Interviewer: The target is an HTH marR-type domain-containing protein from Bacillales: MNDENTVAHKLMIALRQLHRAQWQRSSEGNKPSEMTLMLSIGRHMKFKKEGPKVSEISRYLGLTPPTVTQLINSLEAKSMVERQADPTDRRVVRVLLTEQGKAVTRRAMVHRDASLQKLVEYLGEEESNQLADLLLKVHQFAQENPPPDLDRLQMNGDEKLD

The starting nanobody, numbered sequentially along the chain, is: QVQLVESGGGLVQAGGSLRLSCAASGSKEFFDSMGWYRQAPGKQRELVAVIDYLFFTFYADSVEGRSTISSDNAKNTVYLQLSSLKPEDTAVYYCNAIKRLGWGGRDEYDYWGQGTQVTVSS

Predicted complex (target, then binder):
């Protein structure tokens, strides 16, 4: 019959519930994936003058170039990003945050910091530190145990990692 | 107090490889980014490679394709592998770490290592 609720099952539920809460949020008319892309551009430009190429954004986010292009098109239509020819090779296209895009990402970071502070107040400092330590261990585990190539898996049922 | 301890510099032949490492003391430090900059005589310090806390990697164009930056979170250490070395890579290489406190980056602190000389001979 139904066996026991395992710790693995509890983790799966918790992770799915947390992910669902994040998915339903929009920030200033931007989806979470759009905000993540804008943040990646901002981080790139912190270290390099020129905005990233689509191939660099694809690498940063682990998304296919067509998916990155769709996100860029959406953000460009909202005046959050713009395309610019590379100064040294005009056949290369780079993506930059507009001033409006920079302002939106700055506000998102401030809001995130404030929300995390509220979470720390809710959980308490000790529990918050424990949670952070555990999340860092989970990340290390994922780095050491990369998931299989899901594009080649055909409906086996063990590919529900997200 | 954060201290950055660098190793791996030295003299190498053109076409060769090297691996730099930088360990941060104080294992409780969470850095926004860690990475490497270099300064050749008479030139300004320039980016080589950076890895941020989300593991995004950023490379100077001059080393892209022949460099790899990586981190070992358990050791709070960052590594730079640089291959196909050229005489133009001769410089003092500095480890950098950025710690961000507060929001908006207003309380941002740069930490720098002492630098390690890399000399590439023909």
């Amino acid at each position: 019959m139904n066996d026991e609720n395992t710790v693995a099952h509890k983790l799966m539920i918790a992770l799915r519930q947390l992910h669902r809460a994040q998915w339903q949020r929009s920030s200033e008319g931007n989806k979470p994936s759009e905000m993540t892309l804008m943040l990646s551009i901002g981080r790139h430009m912190k270290f390099k003058k020129e905005g990233p190429k689509v191939s660099e954004i694809s690498r940063y986010l682990g998304l296919t170039p067509p998916t990155v292009t769709q996100l860029i098109n959406s953000l460009e239509a909202k005046s959050m990003v713009e395309r610019q020819a590379d100064p040294t090779d005009r056949r290369v296209v780079r993506v930059l945050l507009t001033e409006q895009g920079k302002a939106v990402t700055r506000r998102a970071m401030v809001h995130r910091d404030a929300s995390l502070q509220k979470l720390v107040e809710y959980l308490g400092e000790e529990e918050s530190n424990q949670l952070a330590d555990l999340l860092l261990k989970v990340h290390q585990f994922a780095q050491e145990n990369p998931p299989p190539d899901l594009d080649r898996l055909q409906m086996n049922g063990d590919e529900k990692l997200d | 107090q954060v201290q950055l301890v660098e190793s791996g510099g030295g003299l190498v032949q053109a076409g060769g490889s090297l691996r730099l490492s930088c360990a941060a003391s104080g294992s409780k430090e969470f850095f926004d980014s860690m990475g490497w900059y270099r300064q050749a005589p008479g030139k300004q310090r320039e980016l080589v490679a950076v890895i941020d806390y989300l593991f995004f990697t950023f490379y100077a164009d001059s080393v892209e394709g022949r460099s790899t930056i990586s981190s070992d979170n358990a050791k709070n250490t960052v590594y730079l592998q640089l291959s196909s070395l050229k005489p133009e890579d001769t410089a003092v290489y500095y480890c950098n770490a950025i710690k961000r406190l507060g929001w908006g980056g207003r309380d941002e602190y740069d930490y720098w290592g002492q630098g390690t000389q890399v000399t590439v001979s023909s």

Designer: All structures and outcomes here are what a structure prediction model expects, not measurements, and real binding may differ.

Interviewer: What does F55L+F56W+F58T+E108Y do?

Designer: It matches the starting design in silico. In CDR2, Trp56 spreads across a broader target patch, including His44, Ile57, Tyr60 and Leu61, while the small Thr58 gives up the target's Arg43, Phe47 and Tyr60. Leu55 moves from target His139 to Gln143, and CDR3's Tyr108 replaces a salt bridge to target Lys46 with packing. Gains and losses may cancel, and the start remains the current lead.

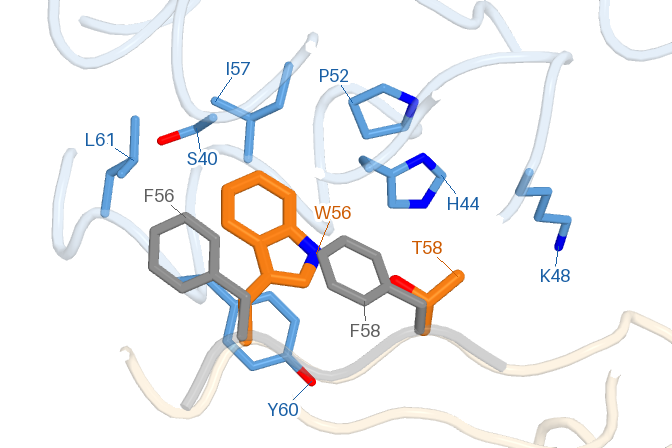
F56W+F58T near target His44, Lys48 and Tyr60, with old side chains gray, new ones orange and target residues blue. Here and below, any dashes link polar atoms that lie close in one sampled model; the discussion ignores those that don't recur across predictions.

Interviewer: And F30W+D52A+F55Y+G104Y?

Designer: That variant underperforms heavily in silico. CDR1's Trp30 still rests on target Leu136 and Tyr104 gains contact with target Asp113, but Tyr55 leaves target His139. Ala52 has no charge to continue Asp52's salt bridge with target Arg43, which may be part of the cost.

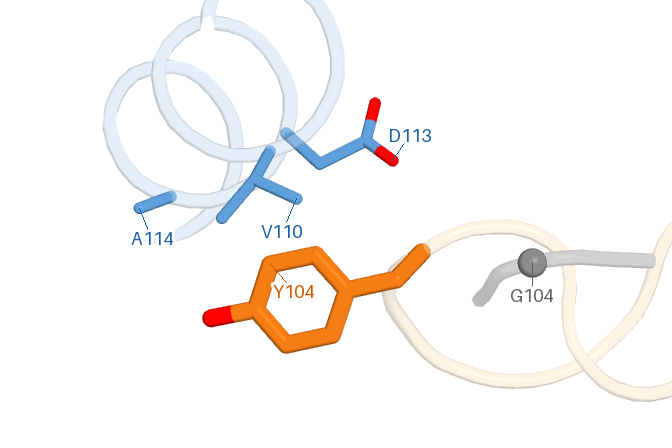
G104Y near target Val110, Asp113 and Ala114, with the old binder laid onto the new pose.

Interviewer: How about S33I+F55Y+F56N?

Designer: In silico it underperforms by a wide margin. The model cannot place this nanobody reliably, so there are no new contacts to interpret. The swaps alter CDR1's Ser33, beside target Phe47, and two CDR2 rings that lay against target His139 and Tyr60.

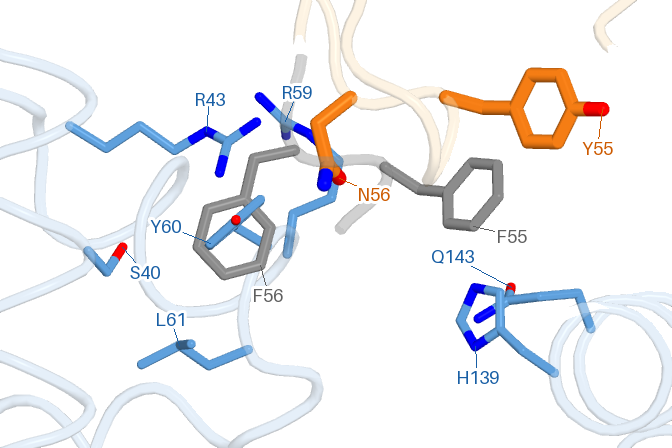
F56N+F55Y with target Arg43, Tyr60 and His139.

Interviewer: What happens with F30N+S33L+T57Y+G104N?

Designer: It also falls far behind in silico. Leu33 adds contact with the target's Arg43 and Phe47, but polar Asn30 only grazes target Leu136, and Tyr57 leans on target Arg59 where threonine made a hydrogen bond. Asn104 remains peripheral. The added bulk apparently cannot make up for what is lost.

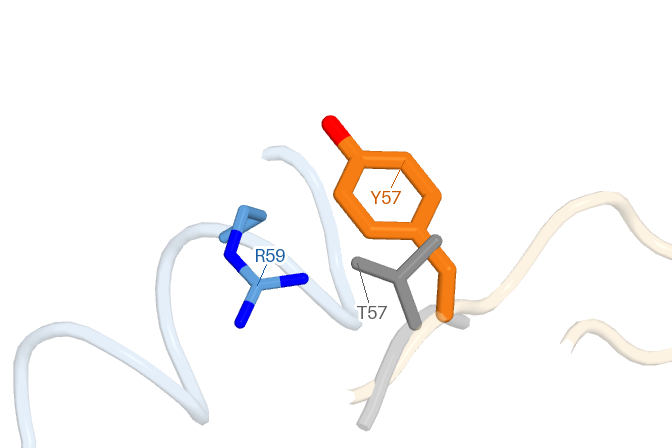
T57Y beside target Arg59.

Interviewer: What of F30W+F55H+F58S+Y59F?

Designer: It underperforms sharply in silico. Trp30 keeps target Leu136, but His55 loosens from target His139, and Ser58 only skims the surface that Phe58 covered around target His44, Phe47 and Tyr60. The backbone hydrogen bond from binder position 59 to target Lys48 also goes. CDR2 seems to lose its grip in several places at once.

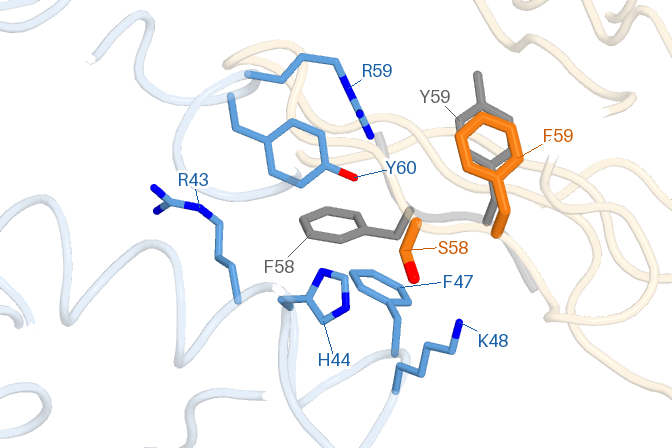
F58S+Y59F with target His44, Phe47, Lys48 and Tyr60.

Interviewer: Where does S33P+F56M+T57R land?

Designer: Far below the current lead in silico, with the nanobody repositioned. Pro33 has no lasting contact, and Met56 keeps target Tyr60 but trades Ser40 and Arg43 for His44. Arg57 loses the hydrogen bond to target Arg59, plausibly a poor neighbor for another positive charge.

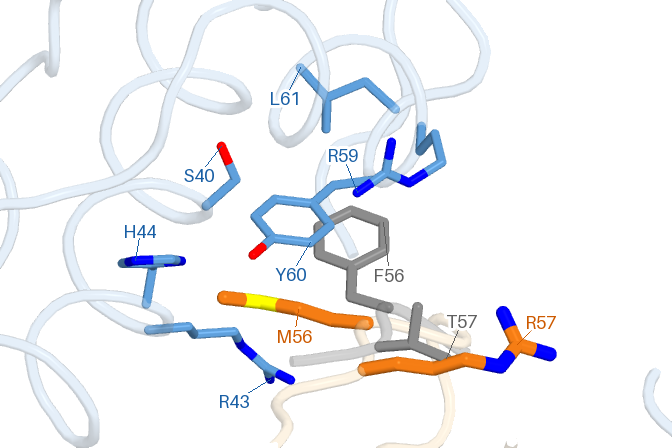
F56M+T57R near target His44, Arg59 and Tyr60.

Interviewer: And S33N+D52S+L54Q+W103Y?

Designer: The variant underperforms greatly in silico, and it docks differently. Neutral Ser52 forfeits the salt bridge to target Arg43, while Asn33 and Gln54 make only faint contact. In CDR3, Tyr103 keeps target Asp113 but trades Val110 for Ala114. The lost charge pair is one suspect among several.

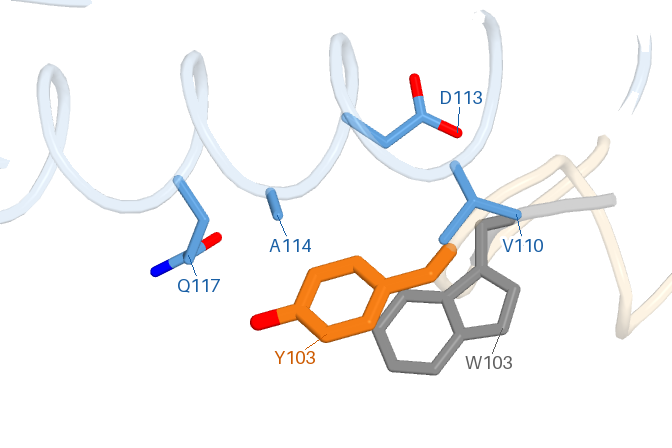
W103Y with target Val110, Asp113 and Ala114.

Interviewer: What comes of F55G+F58Y+D107E?

Designer: It runs level with the current lead in silico and is not kept. Tyr58 preserves the ring's contacts with target His44, Phe47 and Tyr60, though not Arg43. Binder position 107 stays clear of the target. Gly55 abandons target His139 altogether, which suggests that contact is dispensable.

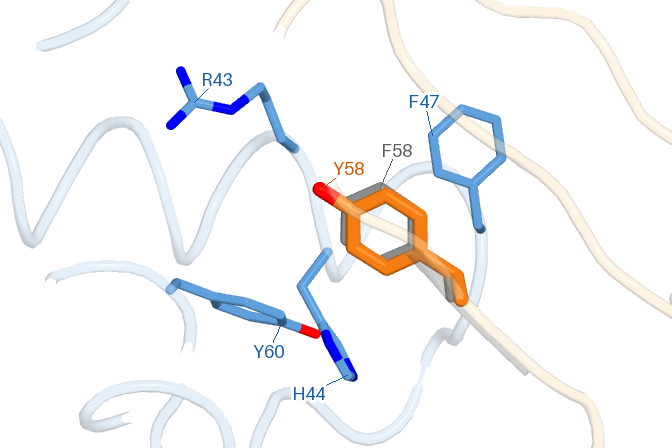
F58Y among target Arg43, His44, Phe47 and Tyr60.

Interviewer: How does V50I+F56L+G104N fare?

Designer: It underperforms substantially in silico. Ile50 meets target Phe47 as valine did, Leu56 retains only Tyr60 from its target patch, and Asn104 makes no stable contact. The binder moves and loses its hydrogen bond to target Arg59, so even modest changes of hydrophobic shape may disturb how CDR2 sits.

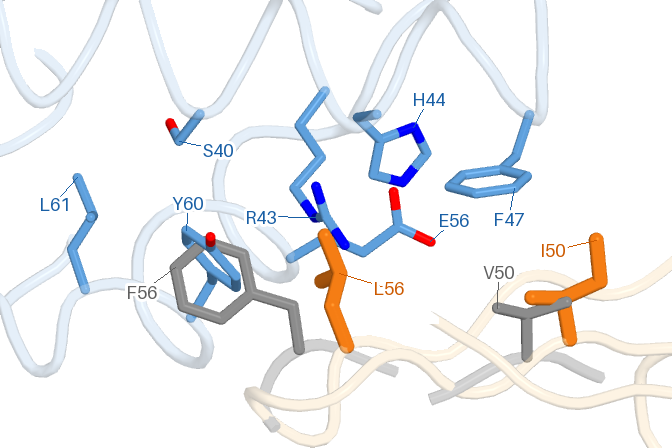
F56L+V50I near target Arg43, Phe47 and Tyr60.

Interviewer: What about G102R+W103V+G104T?

Designer: This one outperforms the start in silico and becomes the current lead. The CDR3 contacts hardly explain it: Val103 only brushes target Asp113, where tryptophan lay against both Val110 and Asp113, and neither Arg102 nor Thr104 holds a contact. Framework Glu64 does gain a salt bridge to target Lys53. Replacing two flexible glycines might also steady the loop.

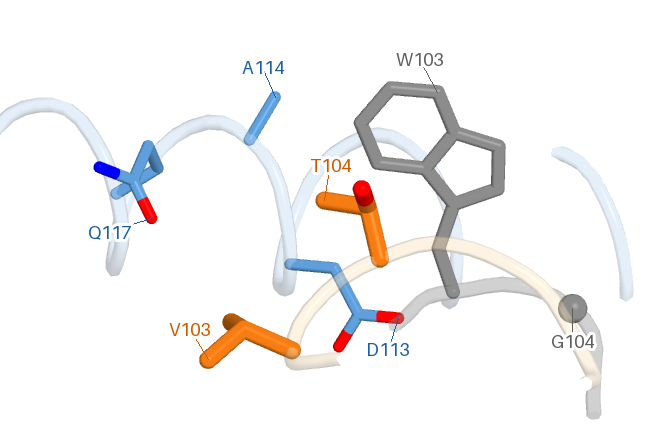
W103V+G104T near target Asp113, Ala114 and Gln117, with the old binder laid onto the new pose.

Interviewer: What does Y53R+F58P+Y59R do from there?

Designer: It underperforms the current lead in silico. Arg53 loses tyrosine's contact with target Arg43, perhaps through charge repulsion, and the salt bridge from binder Asp32 to that arginine goes too. Pro58 keeps only target Phe47. The binder's new Arg59 preserves the backbone hydrogen bond to target Lys48, a bond that needs no particular side chain.

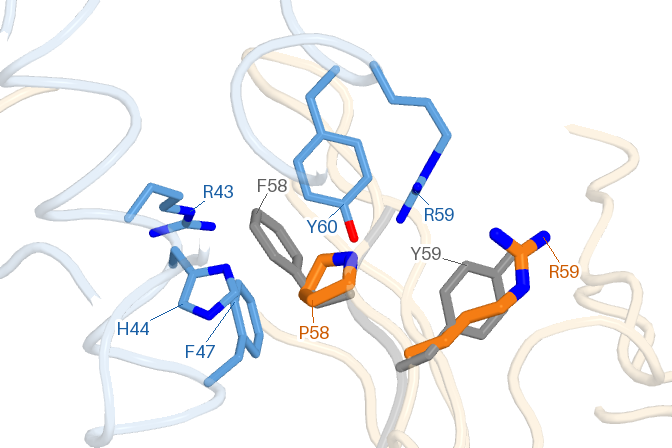
F58P+Y59R with target Phe47, Arg59 and Tyr60.

Interviewer: And D52E+T57Y+F58G+R100K?

Designer: In silico, it underperforms severely. The longer Glu52 pairs with target Lys46 instead of Arg43, and Gly58 has no side chain to cover target His44 and Phe47. Tyr57 keeps a backbone hydrogen bond to target Arg59, but Lys100 brings a positive charge close to target Lys46. Both packing and charge matching appear to suffer.

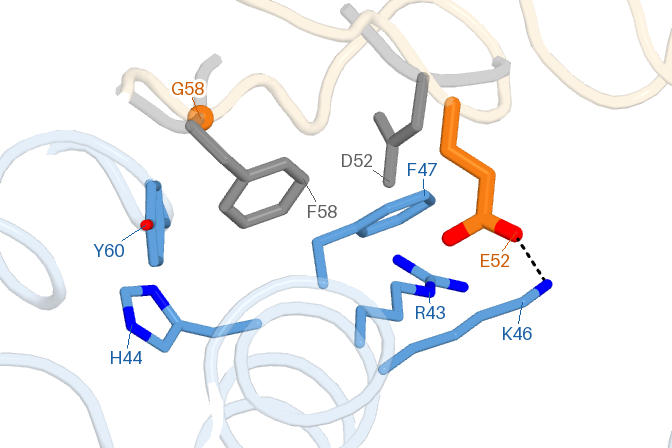
F58G+D52E with target Arg43, His44, Lys46 and Phe47.

Interviewer: How does F56N+T57E+F58Y+R100S compare?

Designer: It outperforms the current lead in silico and takes its place. Tyr58 holds target His44, Phe47 and Tyr60, although Asn56 keeps only Tyr60 and Glu57 drops the hydrogen bonds to target Arg59. Salt bridges appear from binder Asp32 to target Lys46 and from binder Arg102 to target Asp113, and Val103 settles against target Arg112. Ser100 removes a positive charge near the target's Lys46, which may help, but no swap can be credited alone.

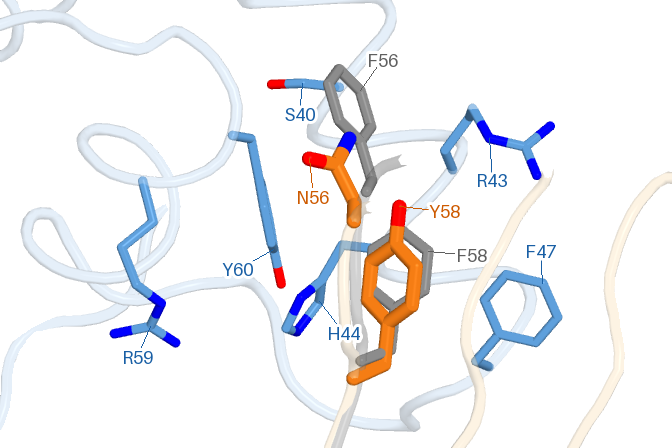
F58Y+F56N with target His44, Phe47 and Tyr60.

Interviewer: What is the result of Y53F+Y58F+S100D+R102S?

Designer: It underperforms by a long way in silico. Phe58 keeps the ring's contacts and regains target Arg43, but Phe53 leaves that arginine and Asp100 finds no partner. Ser102 cannot form the salt bridge to target Asp113, and binder Asp32 loses its bridges to target Arg43 and Lys46. Those combined losses seem likelier causes than the ring swap at 58.

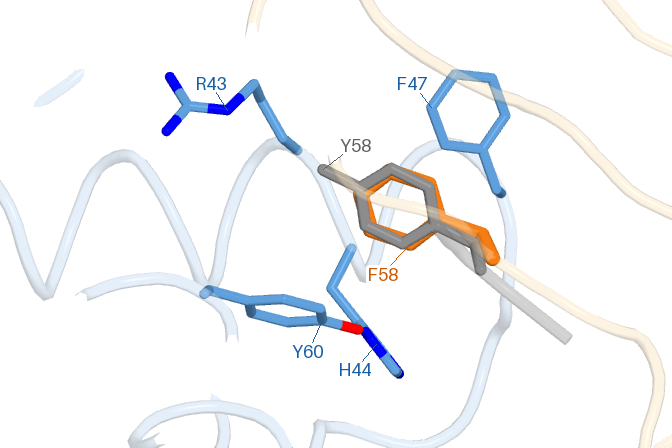
Y58F among target Arg43, His44, Phe47 and Tyr60.

Interviewer: What about E57F+Y58V+I98Q?

Designer: The variant underperforms in silico. Phe57 gains packing with target Arg59 and a backbone hydrogen bond to target Tyr60, and CDR3's Gln98 hydrogen bonds to target Lys46. However, Val58 loses target Phe47 and Tyr60, and binder Asp32's salt bridges disappear. The new bonds apparently do not repay that.

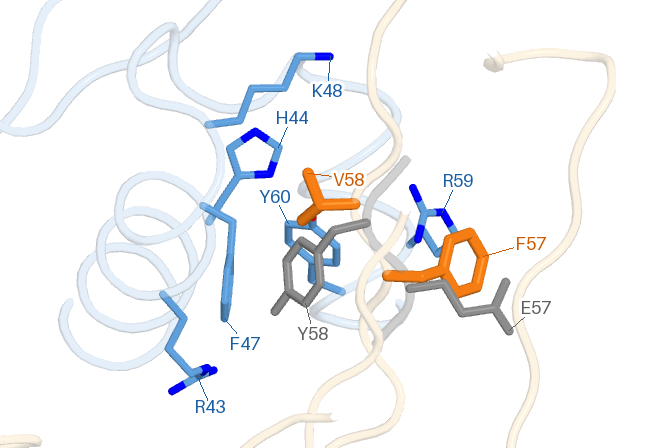
Y58V+E57F with target His44, Lys48, Arg59 and Tyr60.

Interviewer: And F30G+Y53L+Y58M+R102W?

Designer: It trails the current lead by far in silico, in an altered binding position. Met58 reaches the same target residues as tyrosine, but Gly30 lets go of target Leu136 and Leu53 of target Arg43. Trp102 touches target Asp113 without a charge to pair with it, and binder Asp32's bridges break. Filling the site at 58 seems insufficient by itself.

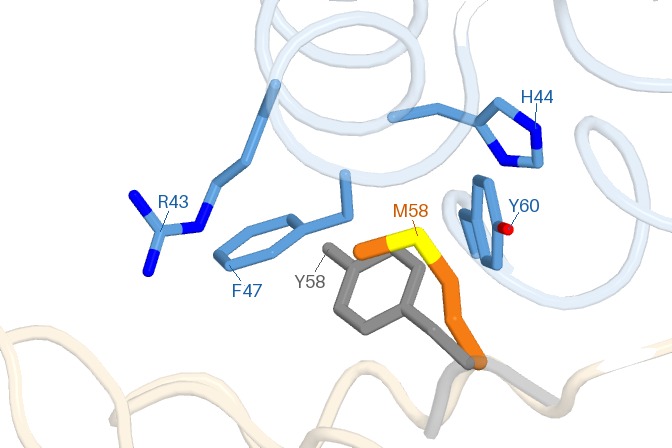
Y58M among target Arg43, His44, Phe47 and Tyr60.

Interviewer: How does D32G+S33M+D52N+N56W do?

Designer: It underperforms drastically in silico, with no trustworthy placement to read contacts from. The swaps remove both binder aspartates that paired with target Arg43, and enlarge the side chains next to target Phe47 and Tyr60. Lost charge or crowding could be responsible.

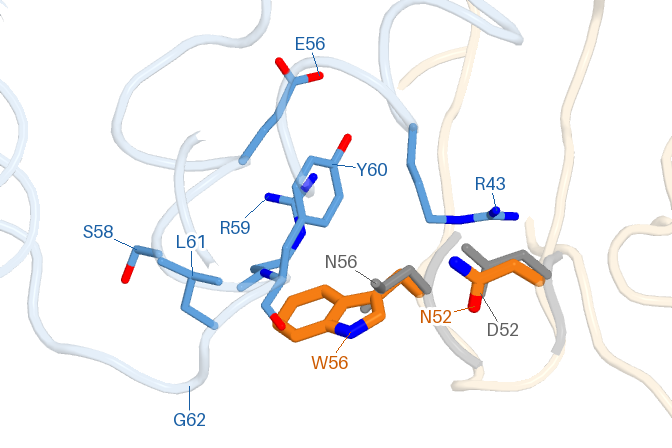
N56W+D52N near target Arg43, Arg59 and Tyr60, with the variant laid onto the earlier design's pose.

Interviewer: What happens with F30I+D32N+R102N+V103F?

Designer: It ties in silico, so the current lead stays. Ile30 still covers target Leu136. Asn32 and Asn102 lose their salt bridges, and binder Asp52 parts from target Arg43. Meanwhile Phe103 adds target Met109 to valine's contacts with Arg112 and Asp113, and Thr104 gains a backbone hydrogen bond to target Asp113. A closer CDR3 fit may offset the missing charge pairs.

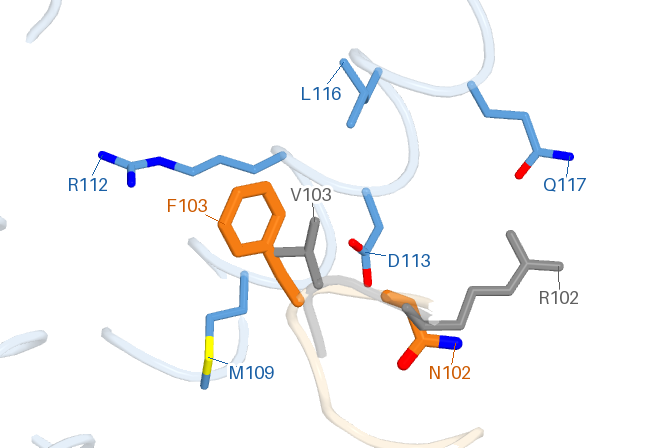
V103F+R102N with target Met109, Arg112 and Asp113.

Interviewer: Which design is best overall?

Designer: The one carrying G102R+W103V+G104T and F56N+T57E+F58Y+R100S. It far outperforms the start in silico, and its interface is predicted with confidence.

Its sequence is: QVQLVESGGGLVQAGGSLRLSCAASGSKEFFDSMGWYRQAPGKQRELVAVIDYLFNEYYADSVEGRSTISSDNAKNTVYLQLSSLKPEDTAVYYCNAIKSLRVTGRDEYDYWGQGTQVTVSS

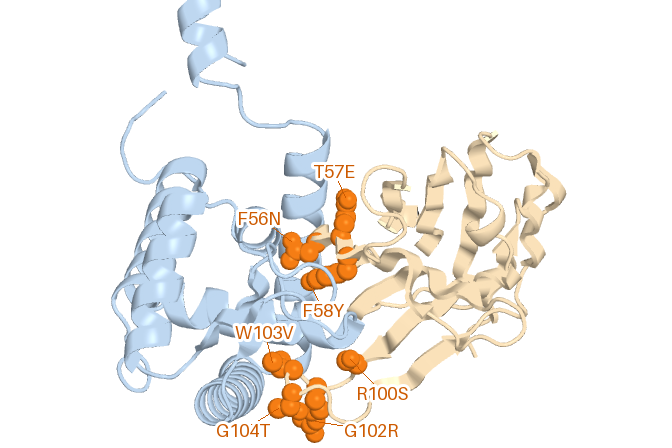
The whole final complex, with the target pale blue, the binder pale orange and side chains that differ from the start as orange spheres.

Interviewer: What does this target want from a binder?

Designer: The predictions favor CDR2 lying across the target's helical His44, Phe47 and Tyr60. Both improved designs have an aromatic ring at binder position 58, with Val50 and a small Ser33 beside target Phe47. Position 56 can reach target Tyr60 with either phenylalanine or asparagine, depending on the surrounding swaps.

They also favor acidic side chains facing the target's positive ones: Asp32 and Asp52 at Arg43, Asp32 and Glu108 at Lys46, and framework Asp61 at Lys48 and Arg94. Binder Tyr53 rests against target Arg43 as well. In CDR3, Arg102 pairs with target Asp113, while Val103 and Thr104 cover the helix from Met109 to Asp113. Some salt bridges appear expendable when that loop fits more closely. A hydrophobic residue at binder position 30 suits target Leu136, whereas the ring at 55 looks optional.

The predictions argue against replacing binder Ser33 or Asp52, since every variant doing so falls far behind. Shrinking position 58 without compensating contacts looks risky, as does placing positive charge near target Arg43, Lys46 or Arg59. Because the swaps always come in groups, these preferences remain inferences.